# Changing a minibinder against an ArsR family regulator

The target is an ArsR family efflux system transcriptional regulator from Methanosarcinaceae.

Target sequence: MQEKCDRVNPEQIENLLQKVPDPEYITRMSAVFQALQSDTRLKILFLLRQKEMCVCELEQALEVTQSAVSHGLRTLRQLDLVRVRREGKFTVYYIADEHVRTLIEMCLEHVEEKI

Starting binder: QTLKDALEELLDGGPPDEINEPLEELLDRFDEFMDEKFGPGFNYEKAHEHGHGHAVEEYERINKTFYNAVQEVFYENEEITSKEFLILIIEKVQ

A model of the two together, with the target as the first chain:
Amino acid sequence: MQEKCDRVNPEQIENLLQKVPDPEYITRMSAVFQALQSDTRLKILFLLRQKEMCVCELEQALEVTQSAVSHGLRTLRQLDLVRVRREGKFTVYYIADEHVRTLIEMCLEHVEEKI
Amino acid sequence: QTLKDALEELLDGGPPDEINEPLEELLDRFDEFMDEKFGPGFNYEKAHEHGHGHAVEEYERINKTFYNAVQEVFYENEEITSKEFLILIIEKVQ
């Protein structure tokens, strides 16, 4: 009756839960992964990993509409995955920091791994 | 039509001299305007996959008007104040 519960140790589980990040961070991490659940947004991040780019350059590279690019950039910017600045006559976007670069690189390495 | 009104709010706040500060504030206000107009849950990518509905066409028109205005102002003006930048953007999004 209770034998399937023999693996349940409430003290051990409580100690494990203390190592789970606070709920606010869990929610923010979940939003980041949801933002990455898009072919377009992933492609934007991989392009920006290589070079800072304006919307026009991203449109050309991805062969999608300006609205698709700008909507993707909006989502990424709101989560601080990319940032924006003026460079001369252009608005350019770039990867927010090295953590974002590492995140997408590790994901790529994982899916590329052989047995 | 309220994009002009939304952007005029930035003028009342007295933008800083550096263009990047006004650029981020401008983009933030535009994003807020789009969320207000289409709903914060509006998924452009999924709506676009279902074809050209009125909402998709309106979204694309407004979005293109705004981003083209920013590009034109930057292209035509190298050294302008943050206030001049916003005034020119507002004129172009009429």

All structures and binding outcomes here are computed, and none has been measured.

## Step 1

Does I19L+D31S+F74I raise, lower or preserve binding? Binder I19 and F74 lie against target R86, and D31 forms salt bridges with target R74 and R77.

Result: Predicted binding drops sharply, with no reliable placement on the target. Serine cannot pair charges with those arginines, which may contribute.

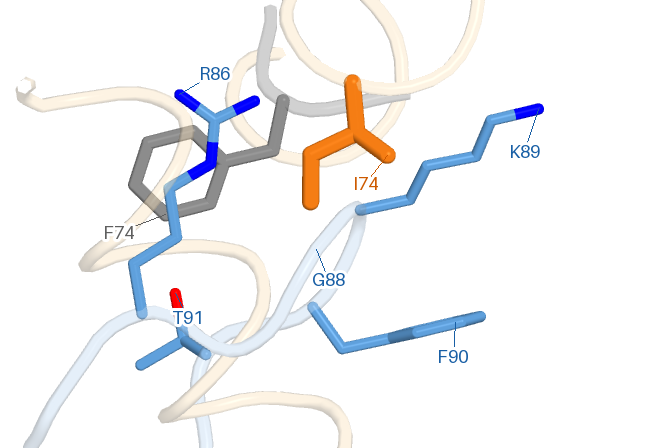
F74I overlaid on the earlier pose near target R86, K89 and F90, with the old side chain gray, the new orange and the target's residues blue. The close-ups each come from a single predicted structure, whose polar contacts are dashed; some don't hold up in repeat predictions, and the text doesn't count them.

## Step 2

Would M34I+Y44H+Y75G give a firmer hold? M34 grazes target R74, Y44 meets target T65, S67, A68 and H71, and Y75 rests on target K89.

Result: No, the predicted hold is far weaker and the pose uncertain. Both tyrosines give up contact surface, and glycine may loosen its helix.

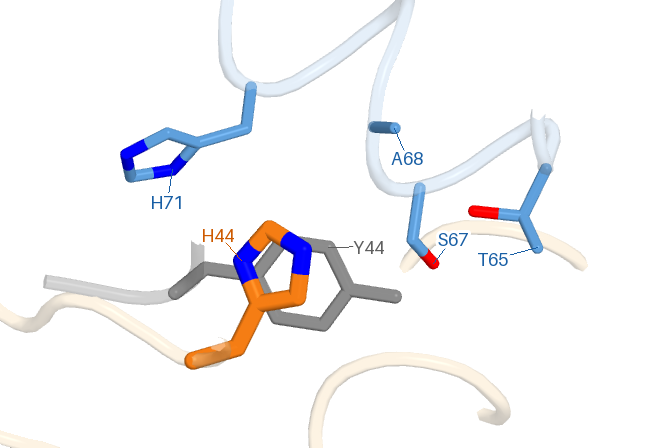
Y44H overlaid on the earlier pose near target T65, S67, A68 and H71.

## Step 3

How well does the binder bind after L23F+Y44R+N63A? L23 sits on target V84 and R85, Y44 touches target H71, and N63 hydrogen-bonds to target S67, S70 and R74.

Result: Much less well, the prediction says, and no dependable pose emerges. Phenylalanine may crowd the target's strand, and arginine brings positive charge to an already basic surface.

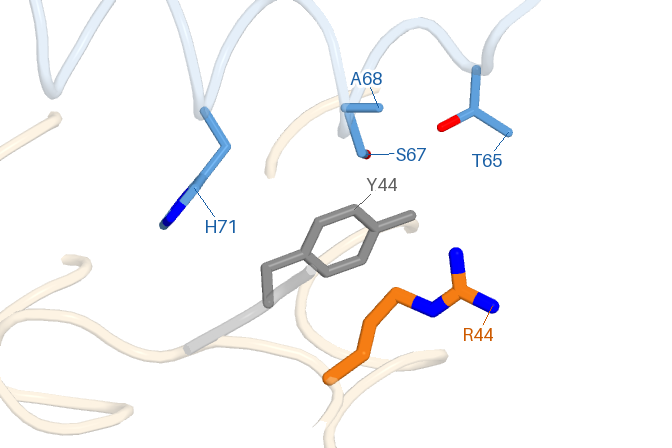
Y44R overlaid on the earlier pose near target S67, A68 and H71.

## Step 4

Is L23I+F30L+Y59L likely to hurt the interaction? L23 contacts target V84 and R85, F30 brushes target R74, and Y59 hydrogen-bonds to target H71 and R74.

Result: Yes, it is expected to hurt badly, leaving the placement unresolved. One suspect is the loss of Y59's hydroxyl, which leucine cannot replace.

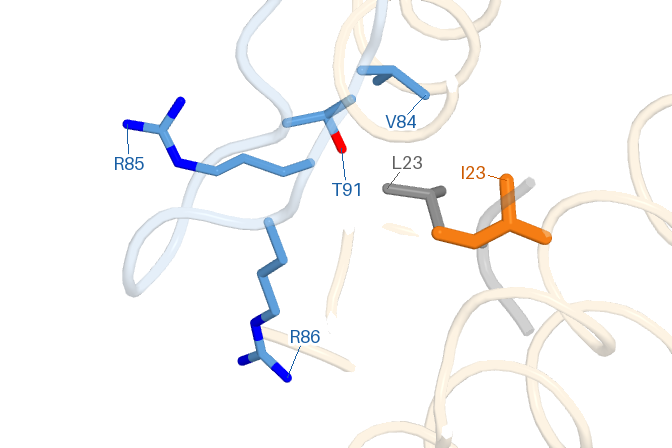
L23I overlaid on the earlier pose near target V84, R85 and R86.

## Step 5

Does P22A+K46E+A47E impair binding? None of these binder residues keeps steady contact with the target.

Result: No, predicted binding improves, and this becomes the incumbent. The new residues also stay off the interface, so contacts don't explain the gain. Removing proline may steady the second helix, and extra negative charge may suit the basic target face.

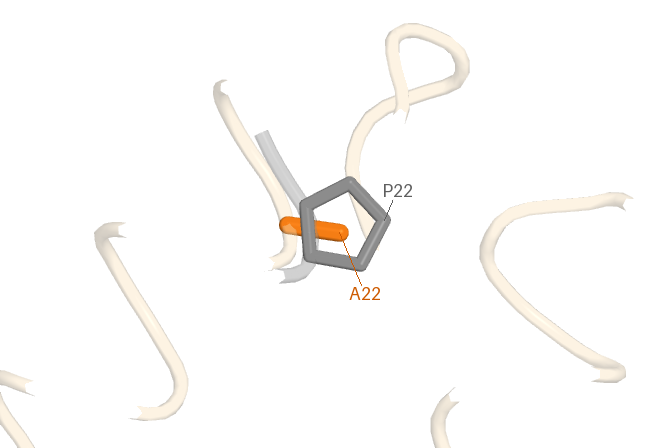
P22A, with no target residue close enough to draw.

## Step 6

Would E8Y+G41D+Y67R outcompete the incumbent? E8 and G41 have no lasting target contacts, while Y67 leans on target S70.

Result: No, it is predicted to lose heavily, with no trustworthy pose. Trading an aromatic ring for positive charge at 67 is a plausible cause.

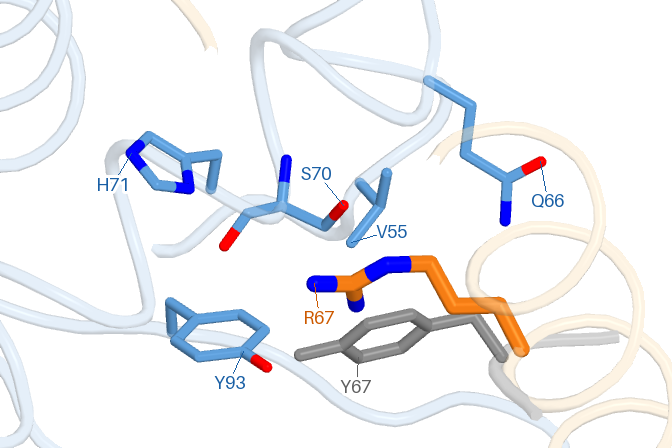
Y67R overlaid on the earlier pose near target Q66, S70 and H71.

## Step 7

Which way does L23M+D31P+Q71V move binding? L23 touches target V84, R85 and T91, D31 pairs with target R77, and Q71 hydrogen-bonds to the backbone of target K89.

Result: Predicted binding falls steeply, and docking is uncertain. Proline removes a charge and probably distorts the helix, while valine's side chain cannot hydrogen-bond.

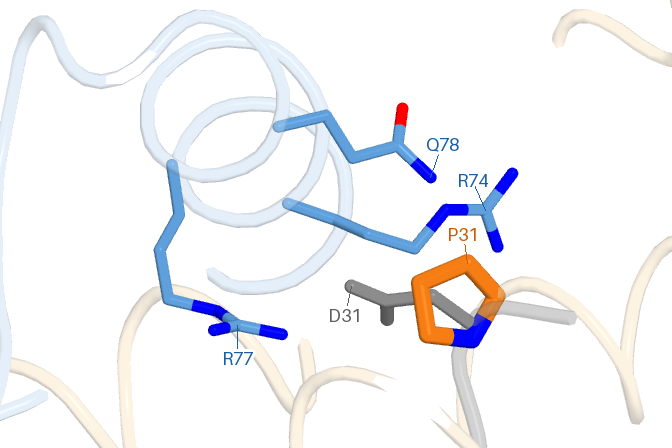
D31P overlaid on the earlier pose near target R74, R77 and Q78.

## Step 8

With Y44F+E45R+Q71F, would the binder grip more firmly? Y44 lies against target S67 and H71, E45 skims target S38 and T40, and Q71 engages target K89 and F90.

Result: No, the modelled grip is much weaker. F44 moves to target T75, R45 finds no steady partner, and F71 keeps target F90 but loses the bond to K89. New contacts elsewhere apparently fail to compensate.

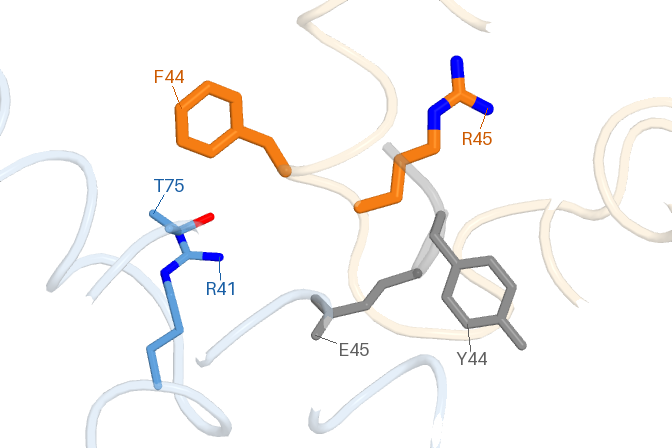
Y44F+E45R near target R41 and T75, with the old binder overlaid on the new pose.

## Step 9

How does binding fare after D31S+Y59E+Q71K? D31 forms a salt bridge with target R77, Y59 bonds to target H71 and R74, and Q71 to target K89.

Result: Far worse in the prediction, with no settled pose. Polar contacts are disturbed across the interface, and the new lysine may repel target K89.

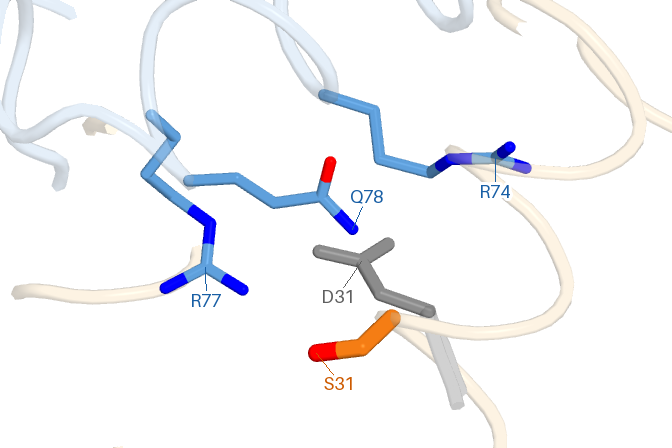
D31S overlaid on the earlier pose near target R74, R77 and Q78.

## Step 10

Should we expect L23E+K64N+F74E to hurt? L23 covers target V84, R85 and T91, K64 grazes target Q66, and F74 nestles against target R86, K89 and T91.

Result: Yes, the computed loss is large. Yet E74 gains a salt bridge with target R86, both glutamates hydrogen-bond to target T91, and N64 bonds to target S67. These polar contacts probably cannot repay the lost hydrophobic packing.

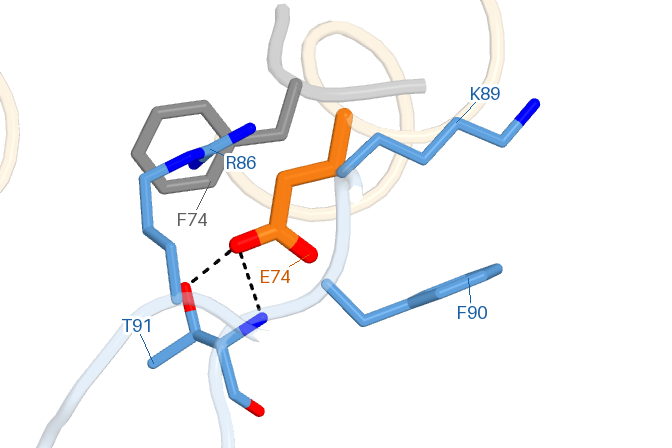
F74E beside target R86, K89, F90 and T91.

## Step 11

Does Y59L+K64H+N68H weaken binding? Y59 bonds to target H71 and R74, while K64 and N68 only brush target Q66.

Result: Yes, predicted binding is severely impaired and the placement unclear. Y59L also appeared in step 4, which suggests the tyrosine matters, though neither step isolates it.

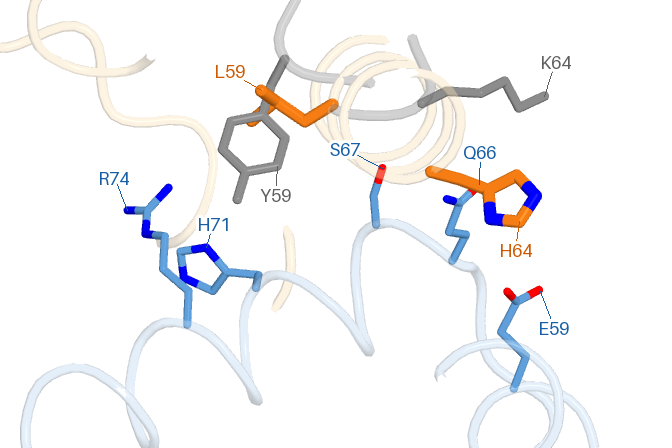
Y59L+K64H overlaid on the earlier pose near target Q66, H71 and R74.

## Step 12

Could D28Q+Y44Q+F74W beat the incumbent? D28 pairs with target R77, Y44 rests on target S67 and H71, and F74 on target R86, K89 and T91.

Result: No, it is expected to lose. W74 keeps similar packing and hydrogen-bonds to target T91, but both glutamines make only glancing contact, and Y59 loses its bond to target R74. Those losses seem to outweigh anything tryptophan adds.

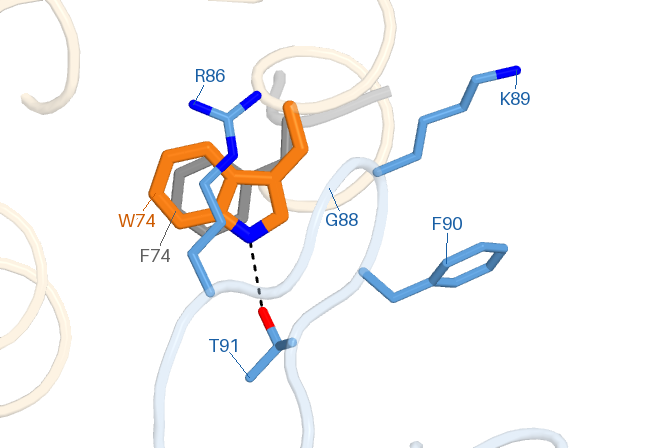
F74W beside target R86, K89, F90 and T91.

## Step 13

Does binding rise, fall or hold with E49G+V56H+N63D? Only N63 has a steady contact, a hydrogen bond to target S70.

Result: Predicted binding falls a long way, and the pose is unreliable. Burying a charge at 63 could be costly, as could placing glycine in a helix.

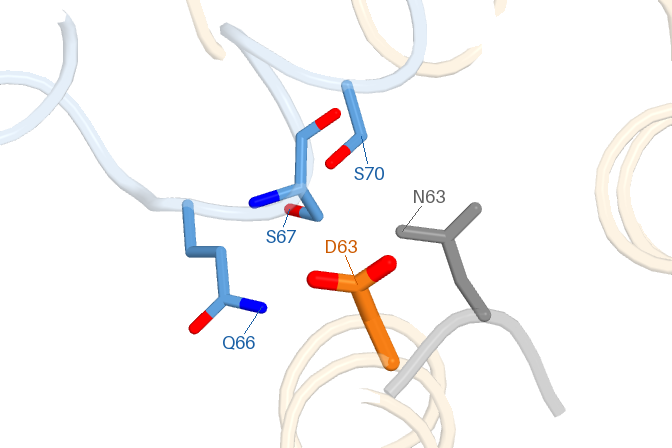
N63D near target Q66, S67 and S70.

## Step 14

Would G41D+N63L+F66L tighten the hold? N63 bonds to target S70, while G41 and F66 have no steady target partner.

Result: Yes, the predicted hold is firmer, making this the new incumbent. L63 settles against target S70 and H71, while D41 and L66 stay off the interface. Binder D31, D35 and E60 gain contacts with target R74, Q78 and S67 respectively, though L27 and Y44 shed some packing. Leucine may fill this spot better than a polar side chain.

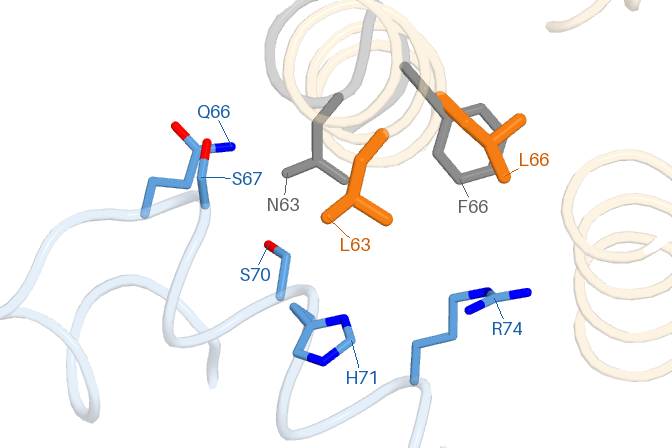
N63L+F66L near target S67, S70, H71 and R74.

## Step 15

Where does D28E+F30N+Q71E leave binding? D28 pairs with target R77, F30 skims target R74, and Q71 bonds to the backbone of target K89.

Result: Predicted binding is much poorer, with no convincing pose. Glutamate lacks glutamine's hydrogen-bond donor, and asparagine at 30 may weaken the binder's core.

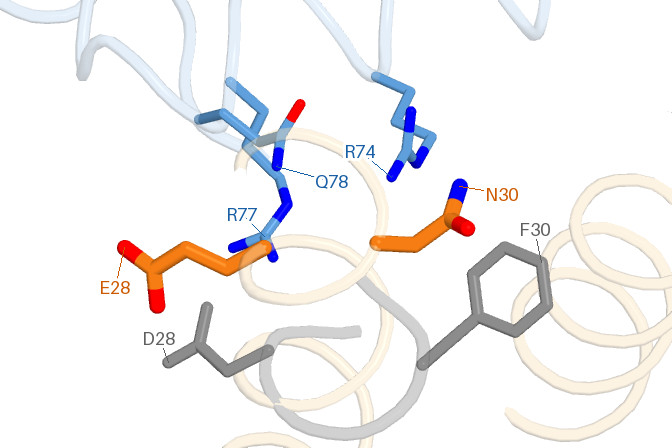
D28E+F30N overlaid on the earlier pose near target R74, R77 and Q78.

## Step 16

Might N20Q+E60D+E78P harm the interaction? N20 and E78 both make backbone-mediated hydrogen bonds with target R86, and E60 touches target S67.

Result: Yes, it is predicted to do harm. Q20 adds a bond to target V84's backbone and D60 still meets target S67, but P78 only grazes target R86. Proline has no backbone NH, which may explain the lost bond.

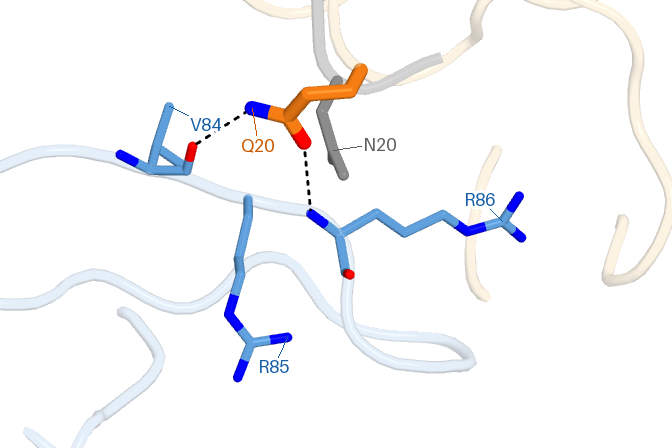
N20Q beside target V84, R85 and R86.

## Step 17

Does E18D+L63N+V93I compromise binding? L63 sits against target S70 and H71, while E18 and V93 lie off the interface.

Result: Yes, predicted binding suffers greatly. N63 regains its bond to target S70 but gives up the packing, and binder M34 and D35 lose contacts with target R74 and Q78. This supports leucine at 63, although the other changes may contribute.

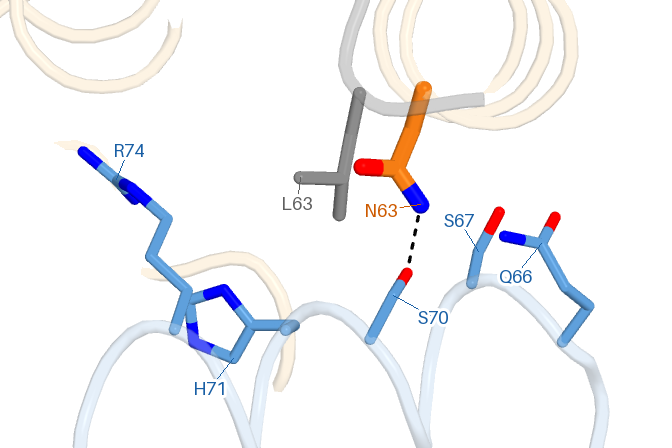
L63N near target S67, S70, H71 and R74.

## What this target wants

The best design comes from step 14 and carries P22A+G41D+K46E+A47E+N63L+F66L. It is predicted to bind far better than the start, with a confidently modelled interface.

Final binder: QTLKDALEELLDGGPPDEINEALEELLDRFDEFMDEKFGPDFNYEEEHEHGHGHAVEEYERILKTLYNAVQEVFYENEEITSKEFLILIIEKVQ

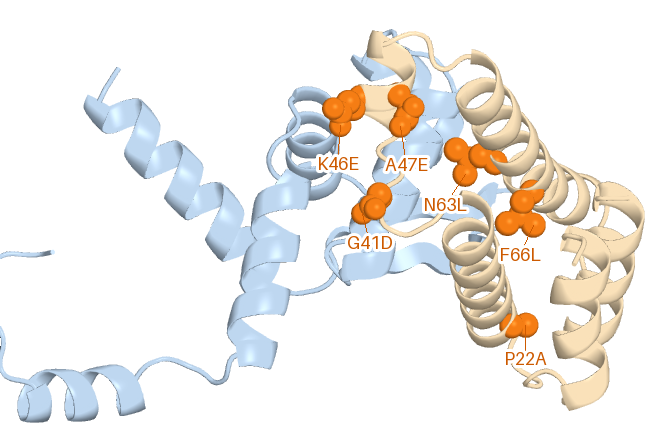
The final complex, with the target pale blue, the binder pale orange and the changed side chains as orange spheres.

Every step combined several changes, so individual preferences are inferences. The predictions favor acidic binder residues facing the target's arginines: D28, D31 and D35 around target R74 and R77, and E45 at target R41.

Along the target helix bearing S70 and H71, they favor tyrosines at binder positions 44, 59 and 67, and leucine at 63, where packing appears to beat a hydrogen bond.

At the target's strands and loop from V84 to T91, they favor hydrophobic binder L23 and aromatic F74 and Y75. Hydrogen bonds complete this patch, from binder N20, F74, N77 and E78 to target R86, and from Q71 to target K89.

The predictions argue against adding positive charge at the interface, replacing hydrophobic contacts with acids, and putting proline or glycine into helices or proline where the backbone hydrogen-bonds.